# Side-Chain Substitutions in a Minibinder for a DUF3788 Family Protein

The target is a DUF3788 family protein from Eubacteriales.

Target sequence: MSTDACQNVESAEENEVLRAWKLHMEQVKNQPENLNAELLWQVLCELQKIPFYTVKGIQFTYSIRGYEMFVDRKEKSITQATVLLSAQRVLEKQNQGIAITGPKKIGTFGASYLYPIFRQIGLISVE

Starting binder sequence: DDEEFRKLLRSKKAYLEFAKIMKKLLKGKKLSNKEKLHLMKVIAGVEGLGDSGDKNENMQKQKELYKLYKKYFRSGKAKNIFQ

Predicted structure:
Amino acid sequence: MSTDACQNVESAEENEVLRAWKLHMEQVKNQPENLNAELLWQVLCELQKIPFYTVKGIQFTYSIRGYEMFVDRKEKSITQATVLLSAQRVLEKQNQGIAITGPKKIGTFGASYLYPIFRQIGLISVE
Amino acid sequence: DDEEFRKLLRSKKAYLEFAKIMKKLLKGKKLSNKEKLHLMKVIAGVEGLGDSGDKNENMQKQKELYKLYKKYFRSGKAKNIFQ
Repeated sequence: MSTDACQNVESAEENEVLRAWKLHMEQVKNQPENLNAELLWQVLCELQKIPFYTVKGIQFTYSIRGYEMFVDRKEKSITQATVLLSAQRVLEKQNQGIAITGPKKIGTFGASYLYPIFRQIGLISVE
Repeated sequence: DDEEFRKLLRSKKAYLEFAKIMKKLLKGKKLSNKEKLHLMKVIAGVEGLGDSGDKNENMQKQKELYKLYKKYFRSGKAKNIFQ
């Protein structure tokens, strides 16, 4: 009886986009003007249809069609411009020592949905 | 607060710059980082403040901006501003 049990530490397919994003976040944290908008949009595309929760605990998902984000609980989509400006604001404020404690600190259309997404991908620092 | 966006959208200079940048974008020309940032601010401002019945000095300009925003960023023909 042979048990060629390899301890398999390689268990998950690594997504190149998400790996690149993690590295990018470490680099852009102190250099918010260097935010890679194309990479951010790719990351958001990768996370389509997974569940997120608002601050009040309401579950939602989003999809991306072209350059618009469609949240399943929201009638009007959020444009790419608003998503990217929101991300830039978050990085700039945090670089200035301002904590992003809720959607109001983002202050853009759809901020209630962008806030948990940005926390999930590390744009908003957890303390 | 929305004050940054209100100030921006009341500015005739900001509207003229937006129109210039849109013409460049529609011709397939590359935008500078400053032009991209200005475009993002105007679009996000229009989107966040909506088309209100406010009687301020630039009411007509706000309606024109709203029409351009809908035409190019909500019509399924939205432009990638980072091309």

All structures and binding effects described here are computed predictions, and none has been measured.

## Round 1: A44Y

Predicted binding deteriorates sharply after A44Y. In the starting design, A44 on binder helix 3 rests against target T82, whereas the tyrosine variant has no reliable placement on the target. Alanine's methyl group allows a close approach, and a phenol ring probably needs more room than this site offers. The starting design remains the current lead.

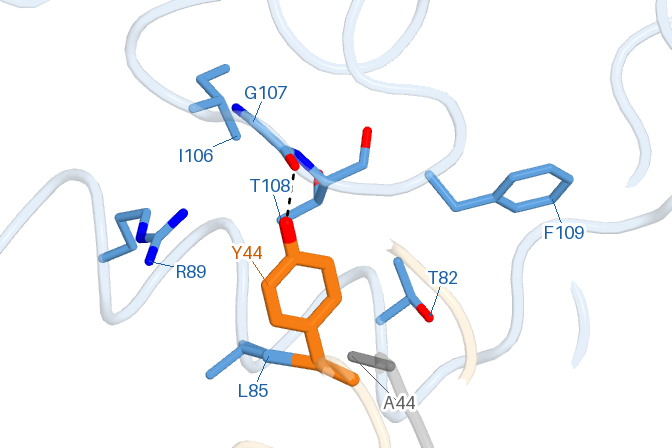
A44Y is shown near target T82, L85 and F109, with the old side chain in gray, the new in orange and target residues in blue. Only one of the repeated predictions is pictured each time, with dashes for its possible hydrogen bonds; a bond that most other predictions lack is treated as absent in the text.

## Round 2: E47R

With E47R, modelled binding goes down steeply. E47, on binder helix 3, hydrogen bonds to the backbone of target T79 and the hydroxyls of T79 and T82, while lying against T79 and F109. With arginine, no convincing complex forms. A carboxylate accepts hydrogen bonds, so the longer, positive, hydrogen-donating arginine is plausibly a poor replacement. E47 is kept.

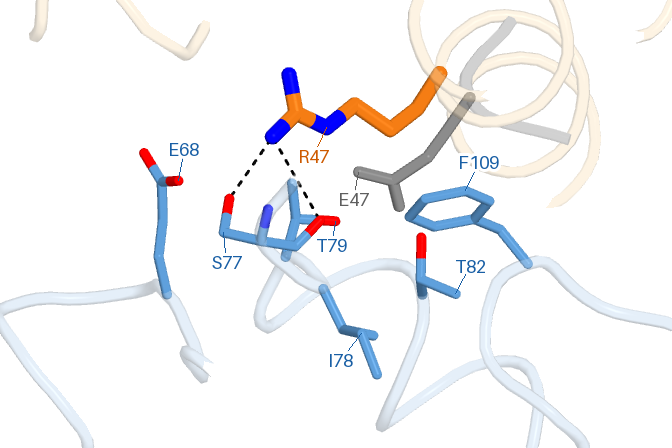
E47R is shown with target T79, T82 and F109.

## Round 3: I81Y

The I81Y variant is predicted to be far less able to bind the target. I81, in the binder's C-terminal loop, makes a nonpolar contact with target A81. The substitution leaves the binding arrangement uncertain, perhaps because a long, hydroxyl-tipped ring cannot fit where the compact aliphatic group does. The current lead stands.

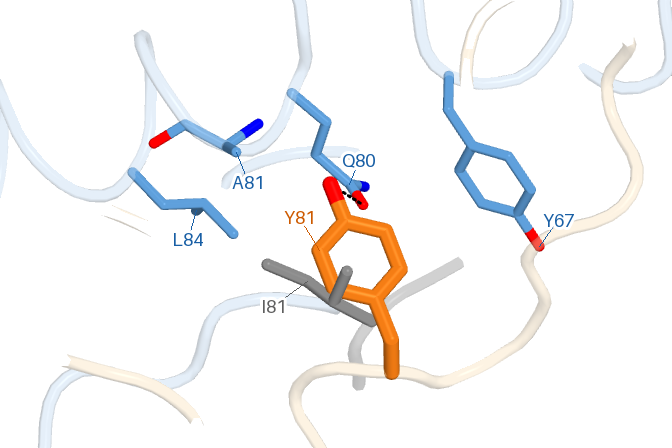
I81Y is shown with target Y67, Q80, A81 and L84.

## Round 4: E4Q

Computed binding worsens greatly after E4Q. On binder helix 1, E4 forms a salt bridge with target R89. Glutamine preserves the size but removes the charge, and the variant finds no dependable position on the target. This suggests that the ion pair helps to seat the starting design, which remains the current lead.

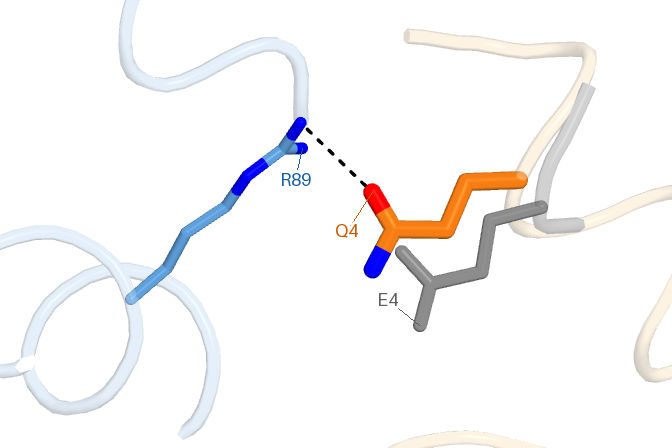
E4Q is shown beside target R89.

## Round 5: Y69E

With Y69E, predicted binding stays about where it is. Position 69, on binder helix 4, only grazes target T79 as either tyrosine or glutamate, which may explain why so large a chemical change matters so little. Elsewhere, binder I81 loses its contact with target A81 at no evident net cost. The substitution is not carried forward.

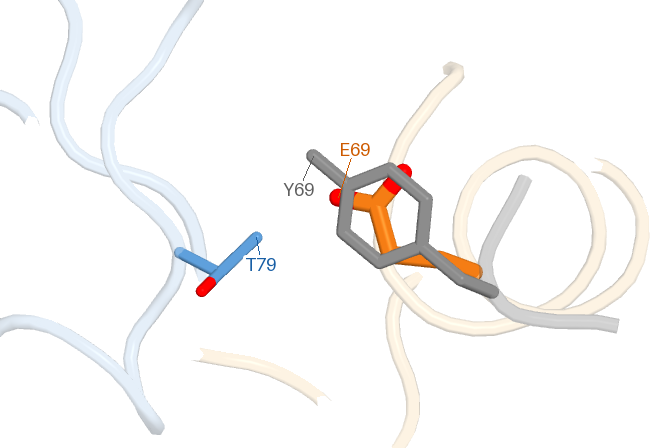
Y69E is shown beside target T79.

## Round 6: K41I

K41I is expected to leave the binder much less able to engage the target. K41, on binder helix 3, leans on target L85. Isoleucine might seem a natural partner for leucine, yet the variant yields no well-defined complex. Lysine's flexible methylene chain may supply a fit that the shorter, branched side chain cannot, though the contacts do not settle the cause. K41 is retained.

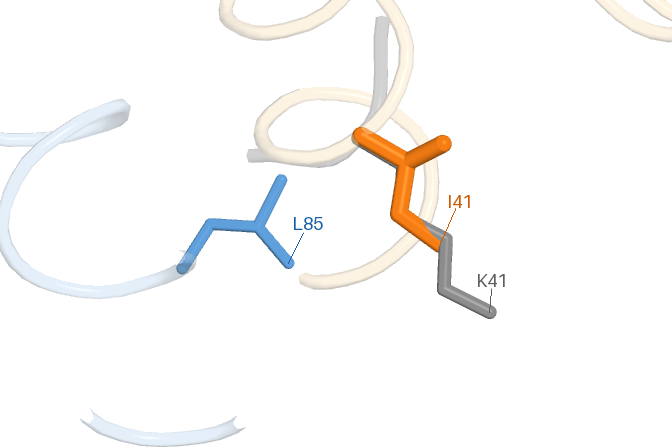
K41I is shown beside target L85.

## Round 7: R74D

Predicted binding improves after R74D. On binder helix 4, R74 hydrogen bonds to the backbone and side chain of target S77. Aspartate gives up those bonds and lies against target E68, a pairing of like charges that would ordinarily be unfavorable.

The gain seems to arise elsewhere. Binder K70 now forms a salt bridge with target E68, binder I43 meets target T79, and binder N80 gains a backbone hydrogen bond with target Y67. Contacts of binder I81 with target A81 and of binder F82 with target A37 disappear. Removing arginine may let the binder settle into a better overall position. The R74D variant becomes the current lead.

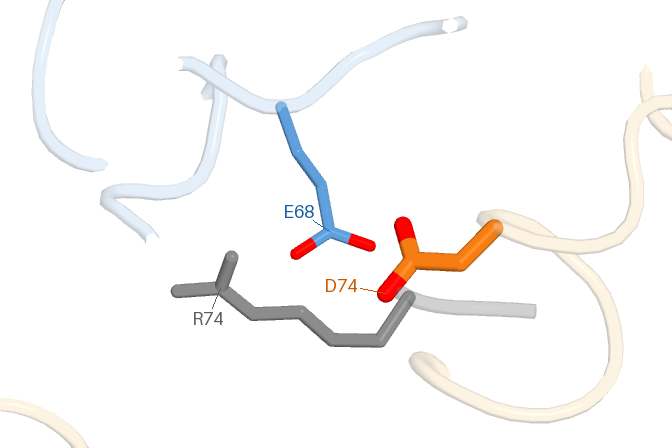
R74D is shown beside target E68, with the old binder superimposed on the new pose.

## Round 8: E47S

With E47S, modelled binding falls far below that of the current lead, and the binder can no longer be placed with confidence. Serine can form hydrogen bonds, but it is uncharged and probably too short to bridge target T79 and T82 or reach F109. Together with E47R, this suggests that the site depends on glutamate's combination of length and hydrogen-bond acceptors. E47 stays.

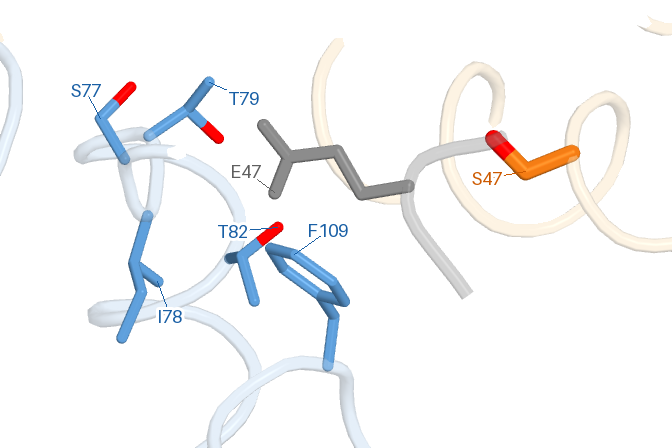
E47S is shown with target T79, T82 and F109, with the variant superimposed on the earlier design's pose.

## Round 9: M40P

The M40P variant is predicted to bind far more weakly. M40, on binder helix 3, covers a nonpolar patch formed by target A81, L84 and L85, while the proline variant has no settled binding mode. Proline lacks both methionine's reach and the backbone NH that helps hold a helix together, so lost packing and a distorted helix may both contribute. The substitution is dropped.

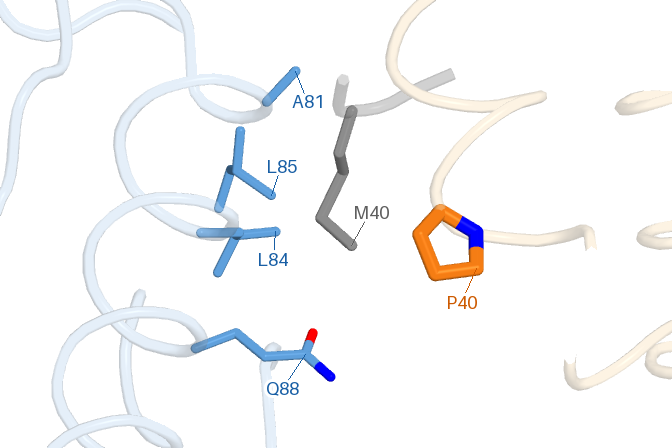
M40P is shown with target A81, L84 and L85, with the variant overlaid on the earlier design's pose.

## Round 10: F73I

Computed binding improves greatly after F73I. F73, on binder helix 4, only brushes target Y67, whereas I73 sits against both Y67 and E68 of the target. The smaller residue thus makes the fuller contact, suggesting that its branched shape suits this surface better than a flat ring. R74D+F73I becomes the current lead.

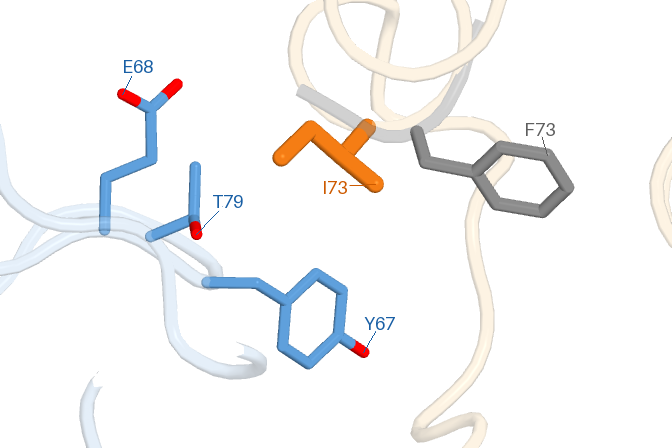
F73I is shown with target Y67, E68 and T79.

## Round 11: N80Y

With N80Y, predicted binding drops sharply. N80, in the binder's C-terminal loop, lies against target Y67 and shares a backbone hydrogen bond with it. Y80 keeps no lasting contact with the target. Asparagine readily adopts backbone turns that tyrosine disfavors, so a change in loop shape is one possible cause. N80 is kept.

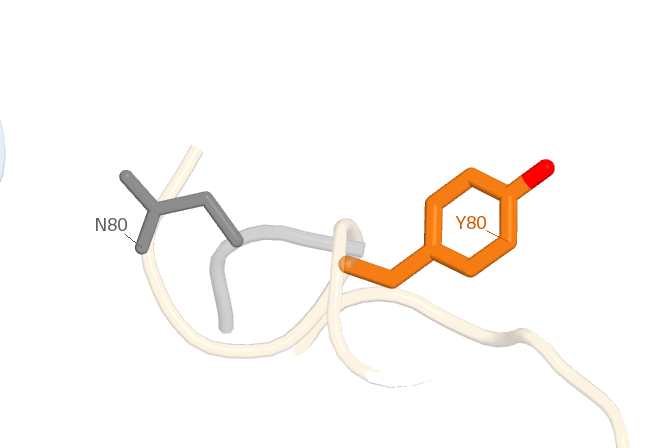
N80Y is shown with the old binder overlaid on the new pose and no target residue near enough to draw.

## Round 12: D1N

D1N is expected to leave the binder about as able to bind as before. At the binder's N-terminus, D1 makes only glancing contact with target R89 and G107, and N1 just skims G107. A charge so loosely engaged appears to contribute little. The current lead is unchanged.

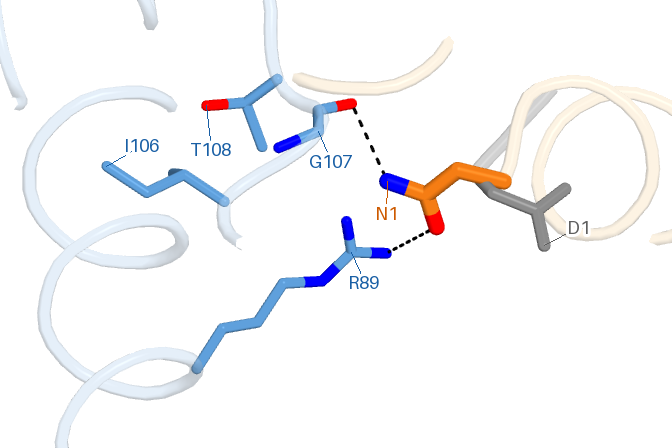
D1N is shown with target R89, I106, G107 and T108.

## Round 13: A14S

Modelled binding remains comparable after A14S. Neither alanine nor serine at this position on binder helix 2 maintains contact with the target, so the added hydroxyl presumably has nothing to offer the interface. The substitution is not adopted.

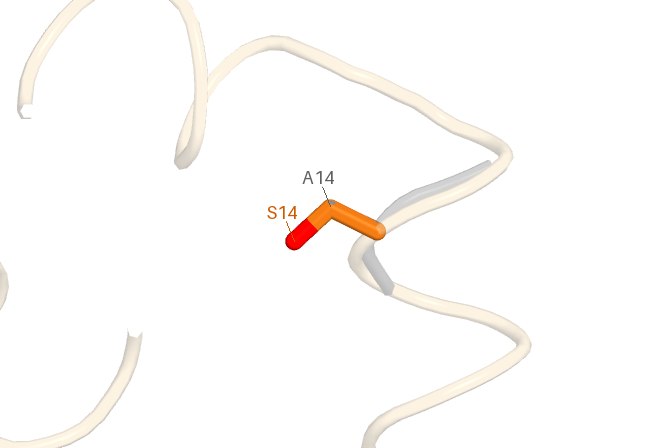
A14S is shown with no target residue close enough to draw.

## Round 14: K79R

With K79R, predicted binding goes down markedly. K79, in the binder's C-terminal loop, has only marginal contact with target Y67, yet the arginine variant gives no trustworthy complex. The charge is conserved, and the contacts do not explain so large a loss. K79 stays in the current lead.

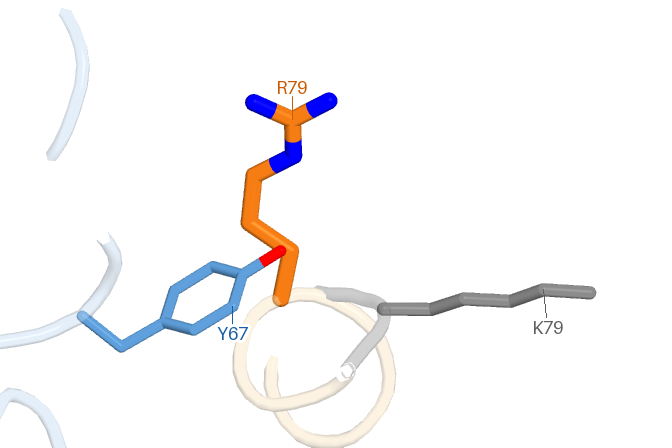
K79R is shown beside target Y67, with the variant superimposed on the earlier design's pose.

## Round 15: F82Y

The F82Y variant is predicted to be far less able to bind. In the current lead, F82 of the binder's C-terminal loop nestles against target Q80, A81 and L84. Tyrosine adds only a hydroxyl, but the binder's placement becomes uncertain. That group may crowd the site or be buried without a hydrogen-bond partner. F82 is retained.

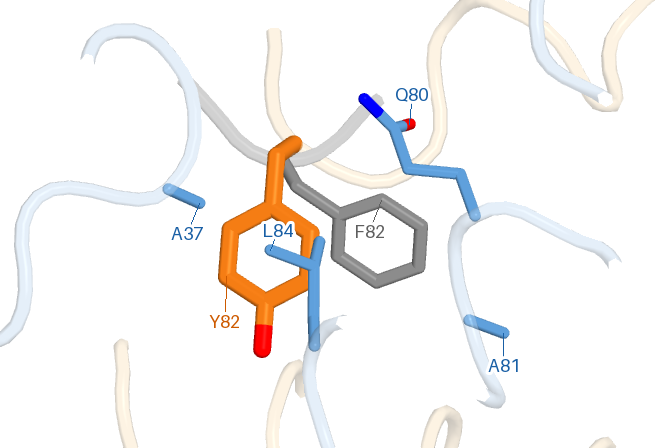
F82Y is shown with target A37, Q80, A81 and L84.

## Round 16: G48R

Computed binding improves after G48R. G48, on binder helix 3, scarcely reaches target F109. Arginine extends along target G107 and T108 and hydrogen bonds to the G107 backbone, although binder N80 loses its packing against target Y67. The new grip on the target loop probably outweighs that loss, and replacing glycine may also steady the helix. R74D+F73I+G48R becomes the current lead.

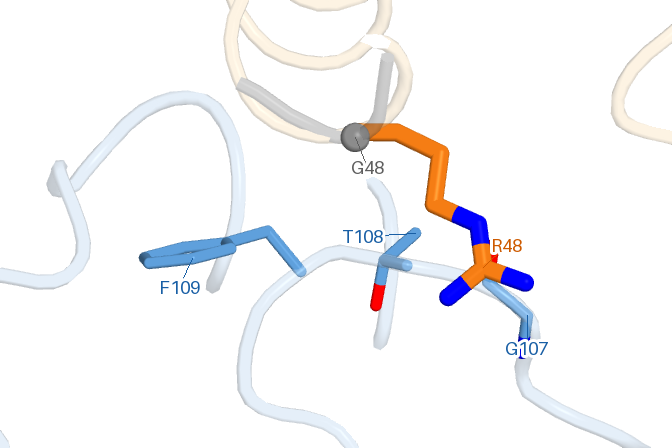
G48R is shown with target G107, T108 and F109.

## Round 17: D74K

With D74K, predicted binding holds about level. On binder helix 4, D74 sits close to the like charge of target E68, and K74 turns that encounter into a salt bridge. Since opposite charges fare alike, charge at this position appears to matter little, perhaps because binder K70 already pairs with target E68 in the current lead. This fits the idea that R74D helps through the removal of arginine itself. D74 is kept.

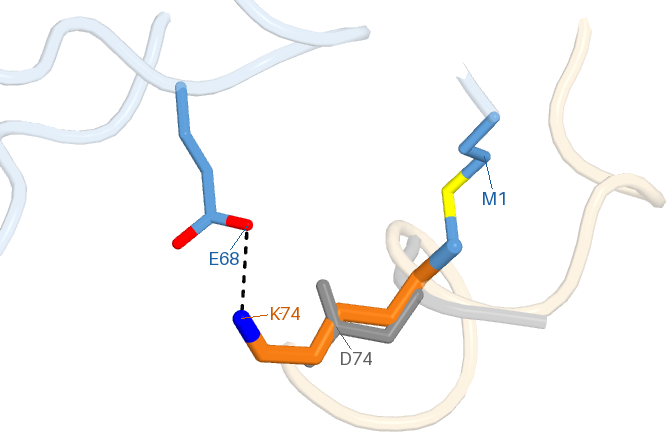
D74K is shown with target M1 and E68.

## The final design: G48R+F73I+R74D

The best design in the series carries G48R+F73I+R74D. It is predicted to bind far better than the starting design, and its interface is modelled with confidence.

Final binder sequence: DDEEFRKLLRSKKAYLEFAKIMKKLLKGKKLSNKEKLHLMKVIAGVERLGDSGDKNENMQKQKELYKLYKKYIDSGKAKNIFQ

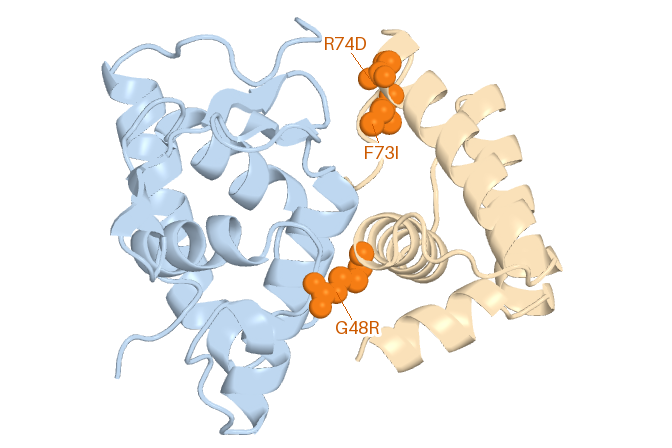
The final complex is shown with the target in pale blue, the binder in pale orange and the side chains of G48R+F73I+R74D as orange spheres.

## What this target wants from a binder

The predictions favor an interface centered on binder helix 3. A glutamate at position 47 hydrogen bonds to target T79 and T82, a small residue at 44 fits against target T82 and L85, and a long nonpolar side chain at 40 covers target L84 and L85. Binder F5 and I43 extend this packing, while arginine at 48 reaches the backbone of target G107.

Around target Y67 and E68, the models favor a branched aliphatic residue at binder position 73 and a salt-bridging lysine at 70. At 74, aspartate does better than arginine, and lysine does about as well as aspartate. The binder's C-terminal loop holds target Y67 through backbone hydrogen bonds from A78, K79 and N80 and a nonpolar contact from I81. Phenylalanine at 82 suits the patch at target Q80, A81 and L84.

The predictions argue against tyrosine at binder positions 44, 80, 81 and 82, proline at 40, isoleucine at 41, and serine or arginine at 47. Even the conservative K79R and E4Q are costly where tested, although the salt bridge of binder E4 is not among the final design's contacts. The substitutions tried at the peripheral binder positions 1, 14 and 69 make little difference to predicted binding.